# Edits to a nanobody against a HicB family antitoxin

The target is a type II toxin-antitoxin system HicB family antitoxin from Actinomycetota, and the binder is a nanobody; both are numbered sequentially along the chains shown.

Target sequence: MFDVVIVAESEGGYSVFVPELPSVATQGETIEEARTNAQEAIEGYLEVMHEDGLPIPSVHRDRVAVHAA

Starting binder sequence: QVQLVESGGGLVQAGDSLRLSCAASGRTLGLFANAWFRQAPGKEREFVAAIVAYRDRTYYADSVRGRFTISKDNAKNTVNLRMNSLKSEDTAIYYCAASHLFVLHNPGLEEYYDYWGQGTQVTVSS

This is the structural model for those sequences.
């Protein structure tokens, strides 16, 4: 199971980012299409990494404090 | 940290064939997408063809489908564009591009590509 972040674009459509797999990018015209495309892209990426014997990069998440204006 | 160098451009007659090559060097591991774009004088740069690492899936602009073939030679670390049945409207500077992004859907978007060659001129005279 992988997290996906779906972002509505100002000109229409949706971009998809996969925080656990930062090399994967996809998009869709609806949220449903974006989710379906994300599943296919993630599965394809993992297949390629497995076939090529490549390690999936580790991802670290953190929080930083900022001063708001 | 990735260098791309195009070769194979030139002046040809309408109906001729030409083969472009793109040699990649540097940190080439994990380059999942390779593409060709072109820019004719006075026009915006446009997508021509792409090949992605997943089963060497290929994608073509409608204007070149059936005439151009993109392929990858992993032994030579090159990406090739075979151009058949050339027309005067194919006259352009052809750019090789590459990305570390894994993109199965619509890999012809220019913003997906971080690495670009300097371009090679193709001129088709009628």
């Amino acid at each position: 199971m992988f997290d996906v972040v779906i972002v509505a674009e100002s000109e229409g459509g949706y971009s998809v980012f996969v925080p656990e797999l930062p090399s994967v990018a996809t998009q869709g015209e609806t949220i449903e299409e974006a989710r379906t495309n994300a599943q296919e892209a993630i599965e394809g990426y993992l297949e390629v990494m497995h076939e090529d014997g490549l390690p999936i990069p580790s991802v670290h998440r953190d929080r930083v404090a900022v001063h708001a204006a | 940290q990735v260098q791309l160098v195009e070769s194979g451009g030139g002046l040809v007659q309408a109906g001729d064939s030409l083969r472009l090559s793109c040699a990649a060097s540097g940190r080439t591991l994990g380059l999942f997408a390779n593409a060709w774009f072109r820019q004719a004088p006075g026009k915006e740069r446009e997508f021509v063809a792409a090949i992605v690492a997943y089963r060497d899936r290929t994608y073509y602009a409608d204007s070149v489908r059936g005439r151009f073939t993109i392929s990858k030679d992993n032994a030579k670390n090159t990406v090739n564009l075979r151009m058949n049945s050339l027309k005067s409207e194919d006259t352009a500077i052809y750019y090789c591009a590459a990305s570390h992004l894994f993109v199965l859907h619509n890999p012809g978007l220019e913003e997906y590509y971080d690495y670009w060659g300097q371009g090679t001129q193709v001129t088709v005279s009628s």

The structures are computed, and the effects on binding described here are model predictions, not measurements.

## Round 1: H to D at position 100, H to Q at 105, N to F at 106

All three positions lie in CDR3. H100 grazed the target's S23, and N106 grazed Q27. H105 hydrogen-bonded to T26 and E40 and lay against N37 and E40.

The predicted effect was positive, and all three edits were carried forward. Q105 kept both hydrogen bonds and added one to the backbone of N37, while F106 settled against Q27. D100 still only grazed S23. The larger surface at 106 and the extra hydrogen bond at 105 probably contributed, though the round cannot separate them.

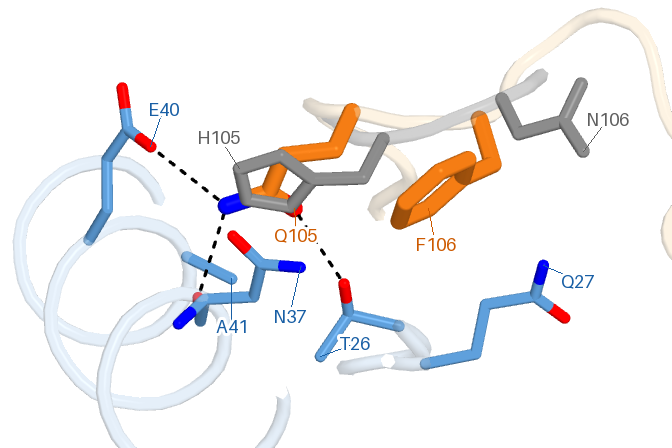
Close-up of H to Q at position 105 and N to F at position 106, old side chains gray and new ones orange, with target residues T26, Q27, N37, E40 and A41 in blue. Only one of the repeated predictions is pictured each time, with dashes for its possible hydrogen bonds; the description keeps to bonds found in a majority of the models.

## Round 2: L to R at position 29, A to Q at 53, E to K at 111

In the baseline, L29 (CDR1) and E111 (CDR3) had no lasting contact with the target. A53 (CDR2) made slight contact with V48, on the target's helix.

This version was more likely to bind, by the model, and became the baseline. Q53 lay against V48 and hydrogen-bonded to D52; K111 hydrogen-bonded to Q27. R29 still touched nothing consistently. Longer polar side chains at 53 and 111 may have reached partners that the old ones could not.

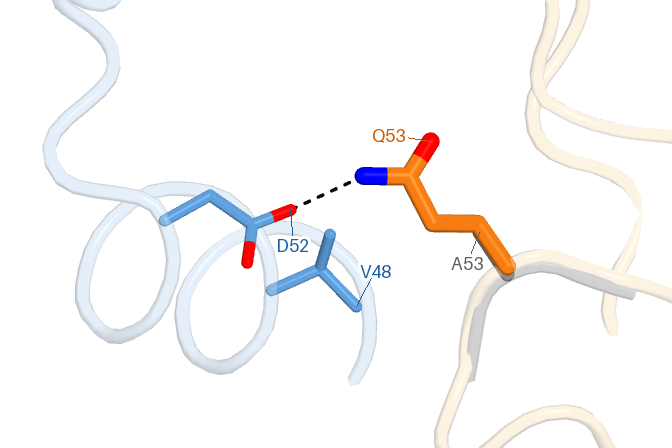
Close-up of A to Q at position 53, with target residues V48 and D52.

## Round 3: Q to A at position 53, Q to H at 105

This round restored the starting residues at two positions. Q53 had been touching V48 and D52, and Q105 had been bonded to T26, E40 and the backbone of N37.

The pair was expected to hurt, and the baseline stayed. A53 lost the D52 hydrogen bond, and H105 lost the one to N37's backbone, although it regained contact with E40. The unedited K111 also lost its bond to Q27. A new salt bridge from the binder's R57 to E40 did not make up the difference. Fewer polar contacts are a likely reason.

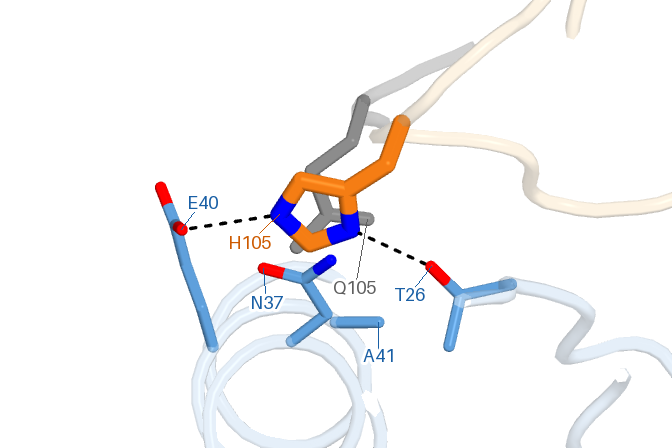
Close-up of Q to H at position 105, with target residues T26, N37, E40 and A41.

## Round 4: L to Y at position 104, F to Y at 106, Y to F at 112

Here L104 rested on E40, F106 on Q27 and Y112 on A25, all from CDR3.

The predicted effect was strongly negative, so none of the edits was kept. Y106 actually gained hydrogen bonds, to N37 and to the backbone of Q27. Y104, however, had only slight contact with E40 and A41, and F112 moved from A25 to T26. The unedited F102 lost its backbone hydrogen bond with A25. That loss may have outweighed the gains.

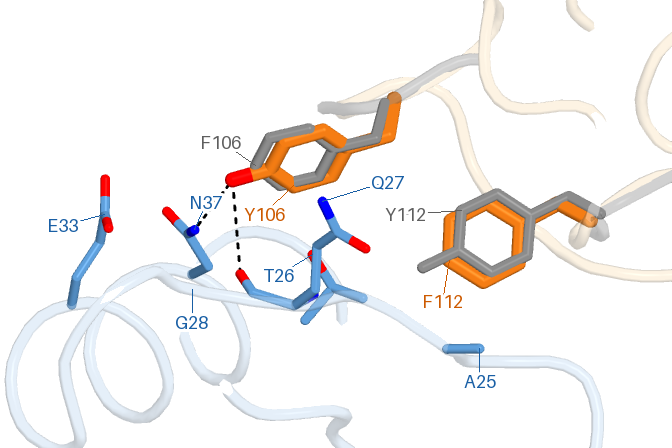
Close-up of F to Y at position 106 and Y to F at position 112, with target residues A25, T26, Q27, G28, E33 and N37.

## Round 5: Y to T at position 54, D to L at 100, V to T at 103

Y54, in CDR2, covered G44, E47 and V48 on the target's helix. D100 and V103 in CDR3 made only slight contact, with S23 and A25 respectively.

By the model, this variant was far less likely to bind, and the baseline was unchanged. Its placement on the target could not be predicted reliably, so no new contacts can be described. Threonine is much smaller than tyrosine and has no ring, which may have left the helix poorly covered.

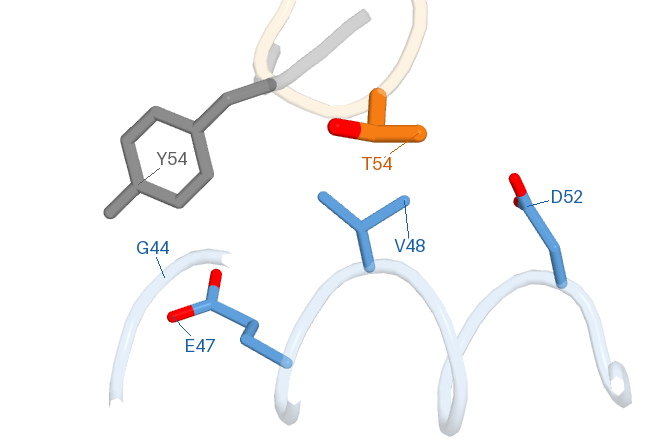
Close-up of Y to T at position 54, laid onto the earlier design's pose, with target residues G44, E47, V48 and D52.

## Round 6: G to Y at position 30, A to N at 33

Neither G30 nor A33, both in CDR1, had a lasting contact with the target.

The edits were expected to help, and both entered the baseline. Y30 lay against M49 and L54, where the helix gives way to a loop. N33 still touched nothing. Nearby, R29 reached L54 and F32 reached V48, while R57 formed a salt bridge with E40. An aromatic side chain over apolar M49 and L54 is a plausible source of the gain.

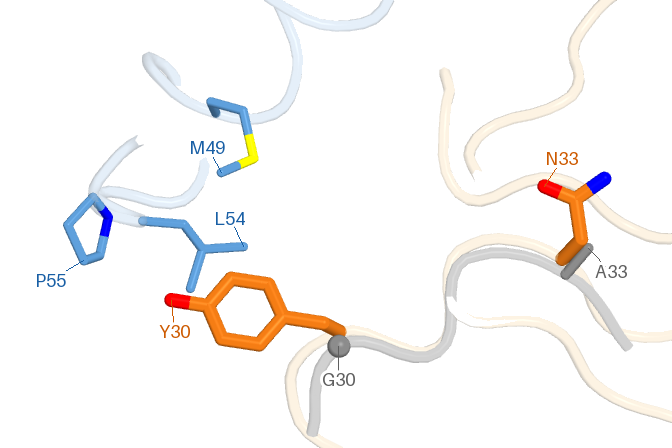
Close-up of G to Y at position 30 and A to N at position 33, with target residues M49, L54 and P55.

## Round 7: V to L at position 52, D to G at 56, G to D at 108

None of the three old residues, two in CDR2 and one in CDR3, had a lasting contact with the target.

The predicted effect was positive, and the edits were carried forward. Yet the new residues did not touch the target either. Elsewhere, L104 gained contact with A41, while R29's contact with L54 weakened and the R57 salt bridge with E40 disappeared. The contacts do not explain this improvement.

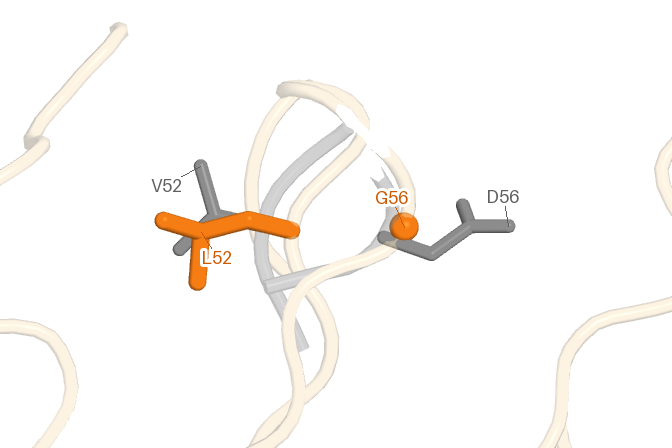
Close-up of V to L at position 52 and D to G at position 56, with no target residue near enough to be drawn.

## Round 8: Q to I at position 53, Q to K at 105, Y to N at 112

Q53 touched V48 and D52, and Q105 held T26, E40 and N37. Y112 rested on A25 and hydrogen-bonded to Q27.

This combination was expected to hurt badly, and the baseline stayed. I53 kept V48 but lost D52. K105 formed a salt bridge with E40 but gave up its hydrogen bonds to T26 and N37's backbone. N112 only brushed Q27. One added charge pair probably could not replace several lost polar contacts.

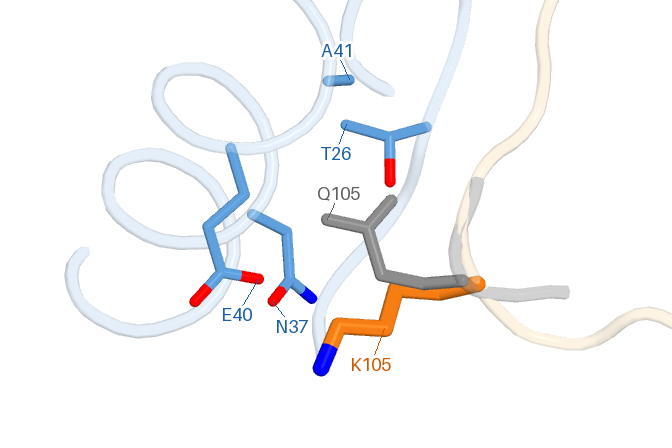
Close-up of Q to K at position 105, with target residues T26, N37, E40 and A41.

## Round 9: R to V at position 29, Y to R at 54, F to L at 102

R29 made slight contact with L54, and Y54 covered G44 and V48. F102, in CDR3, sat against A41, G44, Y45 and V48, and its backbone hydrogen-bonded with S23 and A25.

The model scored the predicted effect as strongly negative, and the edits were dropped. With no trustworthy pose, the new contacts are unknown. Two aromatic side chains were lost together, which may have stripped cover from the helix.

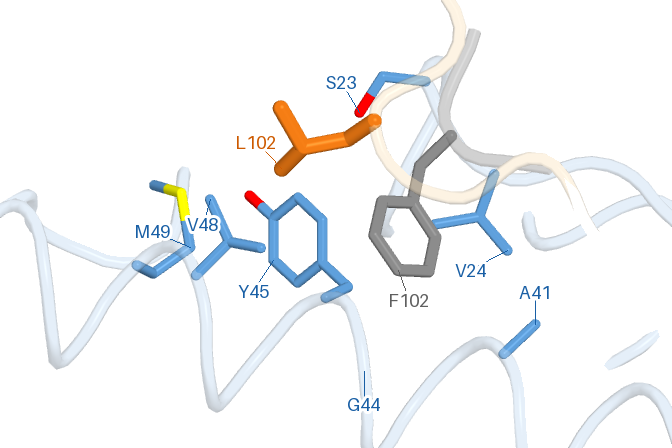
Close-up of F to L at position 102, with target residues S23, V24, A41, G44, Y45, V48 and M49.

## Round 10: L to D at position 109, K to Y at 111, Y to R at 112

These CDR3 residues all lay near Q27: L109 grazed it, while K111 and Y112 hydrogen-bonded to it. Y112 also rested on A25.

The variant was far less likely to bind, by the model, and the baseline held. D109 and Y111 had no lasting contact. R112 kept a hydrogen bond to Q27 but lost A25. Less contact at this edge is the likely cause, with no single edit identifiable as responsible.

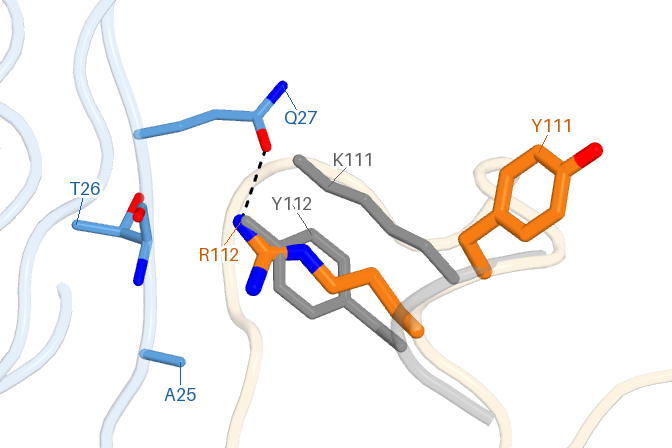
Close-up of Y to R at position 112 and K to Y at position 111, with target residues A25, T26 and Q27.

## Round 11: Y to R at position 30, Q to H at 105, F to N at 106

Y30 covered M49 and L54, Q105 bonded to T26, E40 and N37's backbone, and F106 lay on Q27.

These edits were expected to hurt, and none was kept. R30 swapped its apolar contacts for a hydrogen bond to the backbone of P55. H105 again lost the bond to N37's backbone, while N106 still touched Q27. F102, L104 and Y112 lost contact with V48, A41 and A25 respectively. Reduced apolar cover probably mattered.

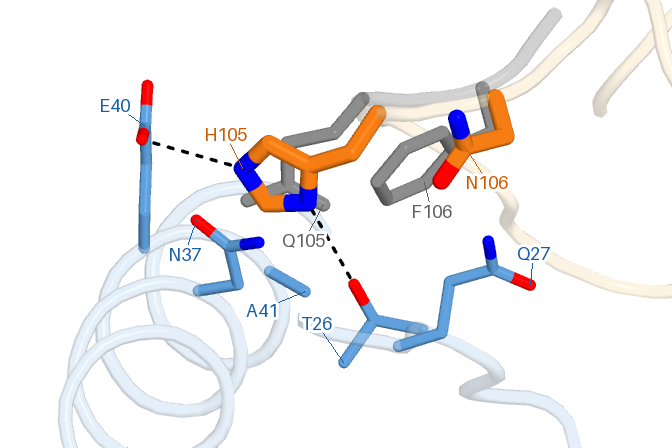
Close-up of Q to H at position 105 and F to N at position 106, with target residues T26, Q27, N37, E40 and A41.

## Round 12: Y to L at position 30, Q to K at 53, F to L at 102

Y30 sat on M49 and L54, Q53 on V48 with a hydrogen bond to D52, and F102 among A41, G44, Y45 and V48.

The predicted effect was strongly negative, leaving the baseline in place. K53 made a salt bridge with D52, and L102 kept both backbone hydrogen bonds. But L102 lost A41 and V48, and L30 merely grazed L54. Leucine's lack of an aromatic ring may explain the thinner contact at both positions.

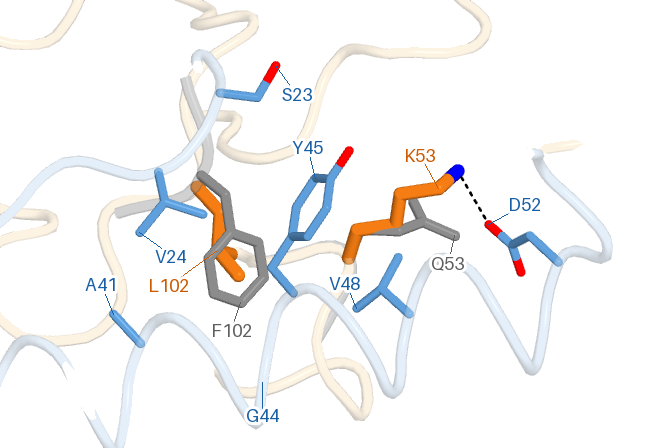
Close-up of F to L at position 102 and Q to K at position 53, with target residues S23, V24, A41, G44, Y45, V48 and D52.

## Round 13: F to L at position 32, Q to T at 105

F32, in CDR1, touched Y45, V48 and M49. Q105 held its hydrogen bonds to T26, E40 and N37's backbone.

By the model, binding became far less likely, and neither edit was kept. L32 retained only Y45, while T105 made slight contact with T26, N37 and E40 and lost all three hydrogen bonds. Both replacements are smaller, so shorter reach is a reasonable explanation.

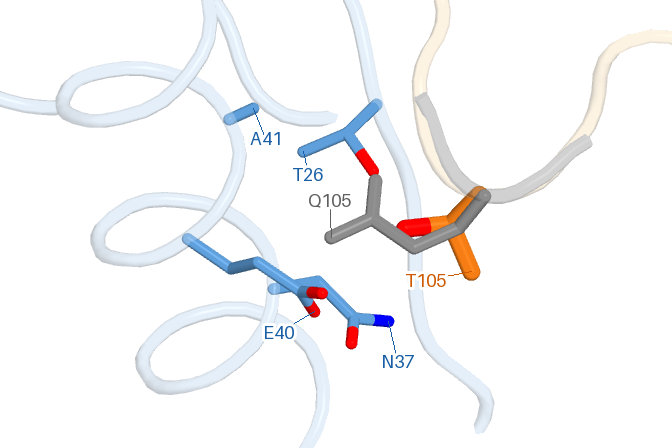
Close-up of Q to T at position 105, with target residues T26, N37, E40 and A41.

## Round 14: Y to F at position 30, F to Y at 102, L to R at 109

Y30 covered M49 and L54, F102 filled its site between the S23–A25 loop and the helix, and L109 grazed Q27.

The edits were expected to hurt badly, and the baseline stayed. No dependable pose emerged, so the contacts cannot show why. One possibility is that the hydroxyl added at 102 suits its largely apolar surroundings poorly.

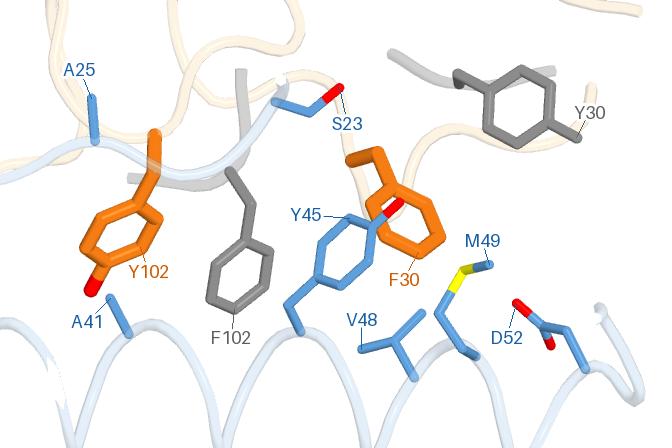
Close-up of F to Y at position 102 and Y to F at position 30, with target residues S23, A25, A41, Y45, V48, M49 and D52.

## Round 15: F to M at position 102, L to F at 104, K to R at 111

F102 held its helix contacts and two backbone hydrogen bonds, L104 rested on E40 and A41, and K111 bonded to Q27.

The predicted effect was strongly negative, and the edits were set aside. F104 and R111 kept the contacts of the residues they replaced. M102 lost A41 and the backbone hydrogen bond with A25, and Y112 lost A25. The change at 102 is therefore the more visible suspect, though not an isolated one.

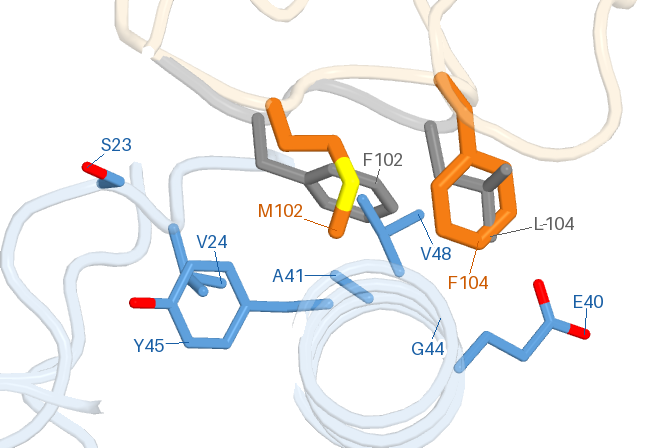
Close-up of F to M at position 102 and L to F at position 104, with target residues S23, V24, E40, A41, G44, Y45 and V48.

## Round 16: Y to I at position 30, F to N at 106

Y30 lay against M49 and L54, and F106 against Q27.

The pair was less likely to bind, by the model, and the baseline was retained. Both new residues still touched the same target residues, but F102 lost V48 and L104 lost A41. Replacing two aromatic side chains with smaller ones may have loosened the surrounding fit.

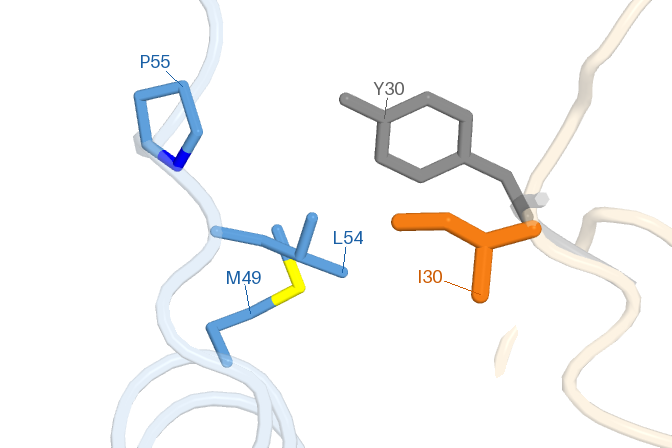
Close-up of Y to I at position 30, with target residues M49, L54 and P55.

## Round 17: Y to R at position 30, Y to K at 54, R to K at 55

Y30 touched M49 and L54, Y54 touched G44 and V48, and R55, in CDR2, formed a salt bridge with E47.

These edits were expected to hurt, and all were dropped. R30 kept only L54, and K54 only V48. K55 paired with E51 instead of E47. F32, F102 and L104 each lost a helix contact. Since a salt bridge survived at 55, the loss of aromatic surface at 30 and 54 is the likelier cause.

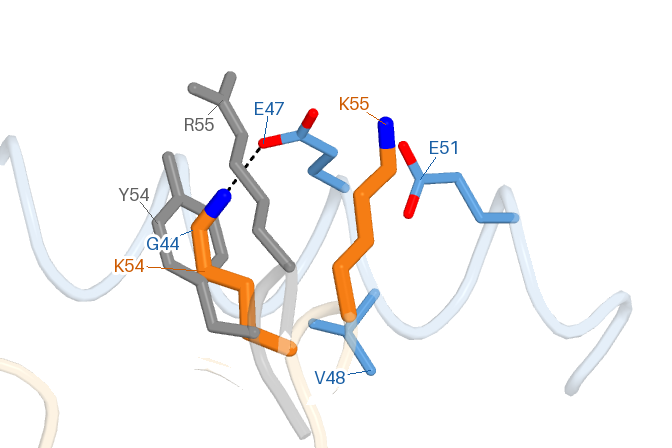
Close-up of Y to K at position 54 and R to K at position 55, with target residues G44, E47, V48 and E51.

## Round 18: L to I at position 104, F to G at 106

L104 rested on E40 and A41, and F106 on Q27.

The predicted effect was strongly negative, and the baseline was unchanged. I104 kept both contacts, whereas G106 only grazed Q27. Q105 lost its bond to N37's backbone, K111 its bond to Q27, and Y112 its contact with A25. Glycine has no side chain to cover Q27, which may have unsettled the neighboring contacts.

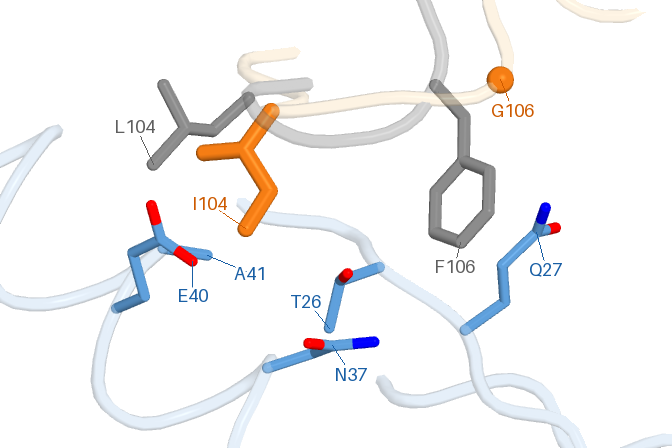
Close-up of L to I at position 104 and F to G at position 106, with target residues T26, Q27, N37, E40 and A41.

## The best design

The best design was the baseline set in round 7, combining the edits of rounds 1, 2, 6 and 7. By the model, it was far more likely to bind than the starting design.

Final binder sequence: QVQLVESGGGLVQAGDSLRLSCAASGRTRYLFNNAWFRQAPGKEREFVAAILQYRGRTYYADSVRGRFTISKDNAKNTVNLRMNSLKSEDTAIYYCAASDLFVLQFPDLEKYYDYWGQGTQVTVSS

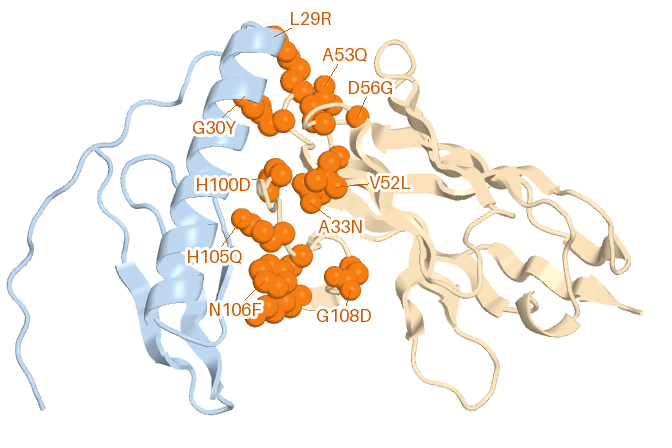
The whole final complex, target pale blue and binder pale orange, with side chains that differ from the start shown as orange spheres.

## What this target wants from a binder

The predictions favor an aromatic core against the target's helix. F102 is central: leucine, methionine and tyrosine there all came with strongly negative predictions, always alongside other edits. Y54 and Y30 extend this cover, and no replacement tried at either position helped. F32 belongs to the same surface, though only leucine was tested there.

Around that core, the predictions favor uncharged polar side chains with enough reach. Q105 serves T26, E40 and N37; histidine, lysine and threonine all accompanied worse predictions. Q53 serves V48 and D52, and alanine, isoleucine and lysine fared no better. At the Q27 edge, F106, K111 and Y112 form the favored set. L104 looks sensitive too, since even replacements that kept its contacts came in losing combinations.

Positive charge has a place at 55, facing E47, but a new salt bridge is no guarantee: lysine at 53 or 105 gained one in variants that were still predicted to be far worse. The main things to avoid are small or charged replacements for the aromatic residues and trading several hydrogen bonds for one charge pair. Because edits were tested together, these preferences remain tentative position by position.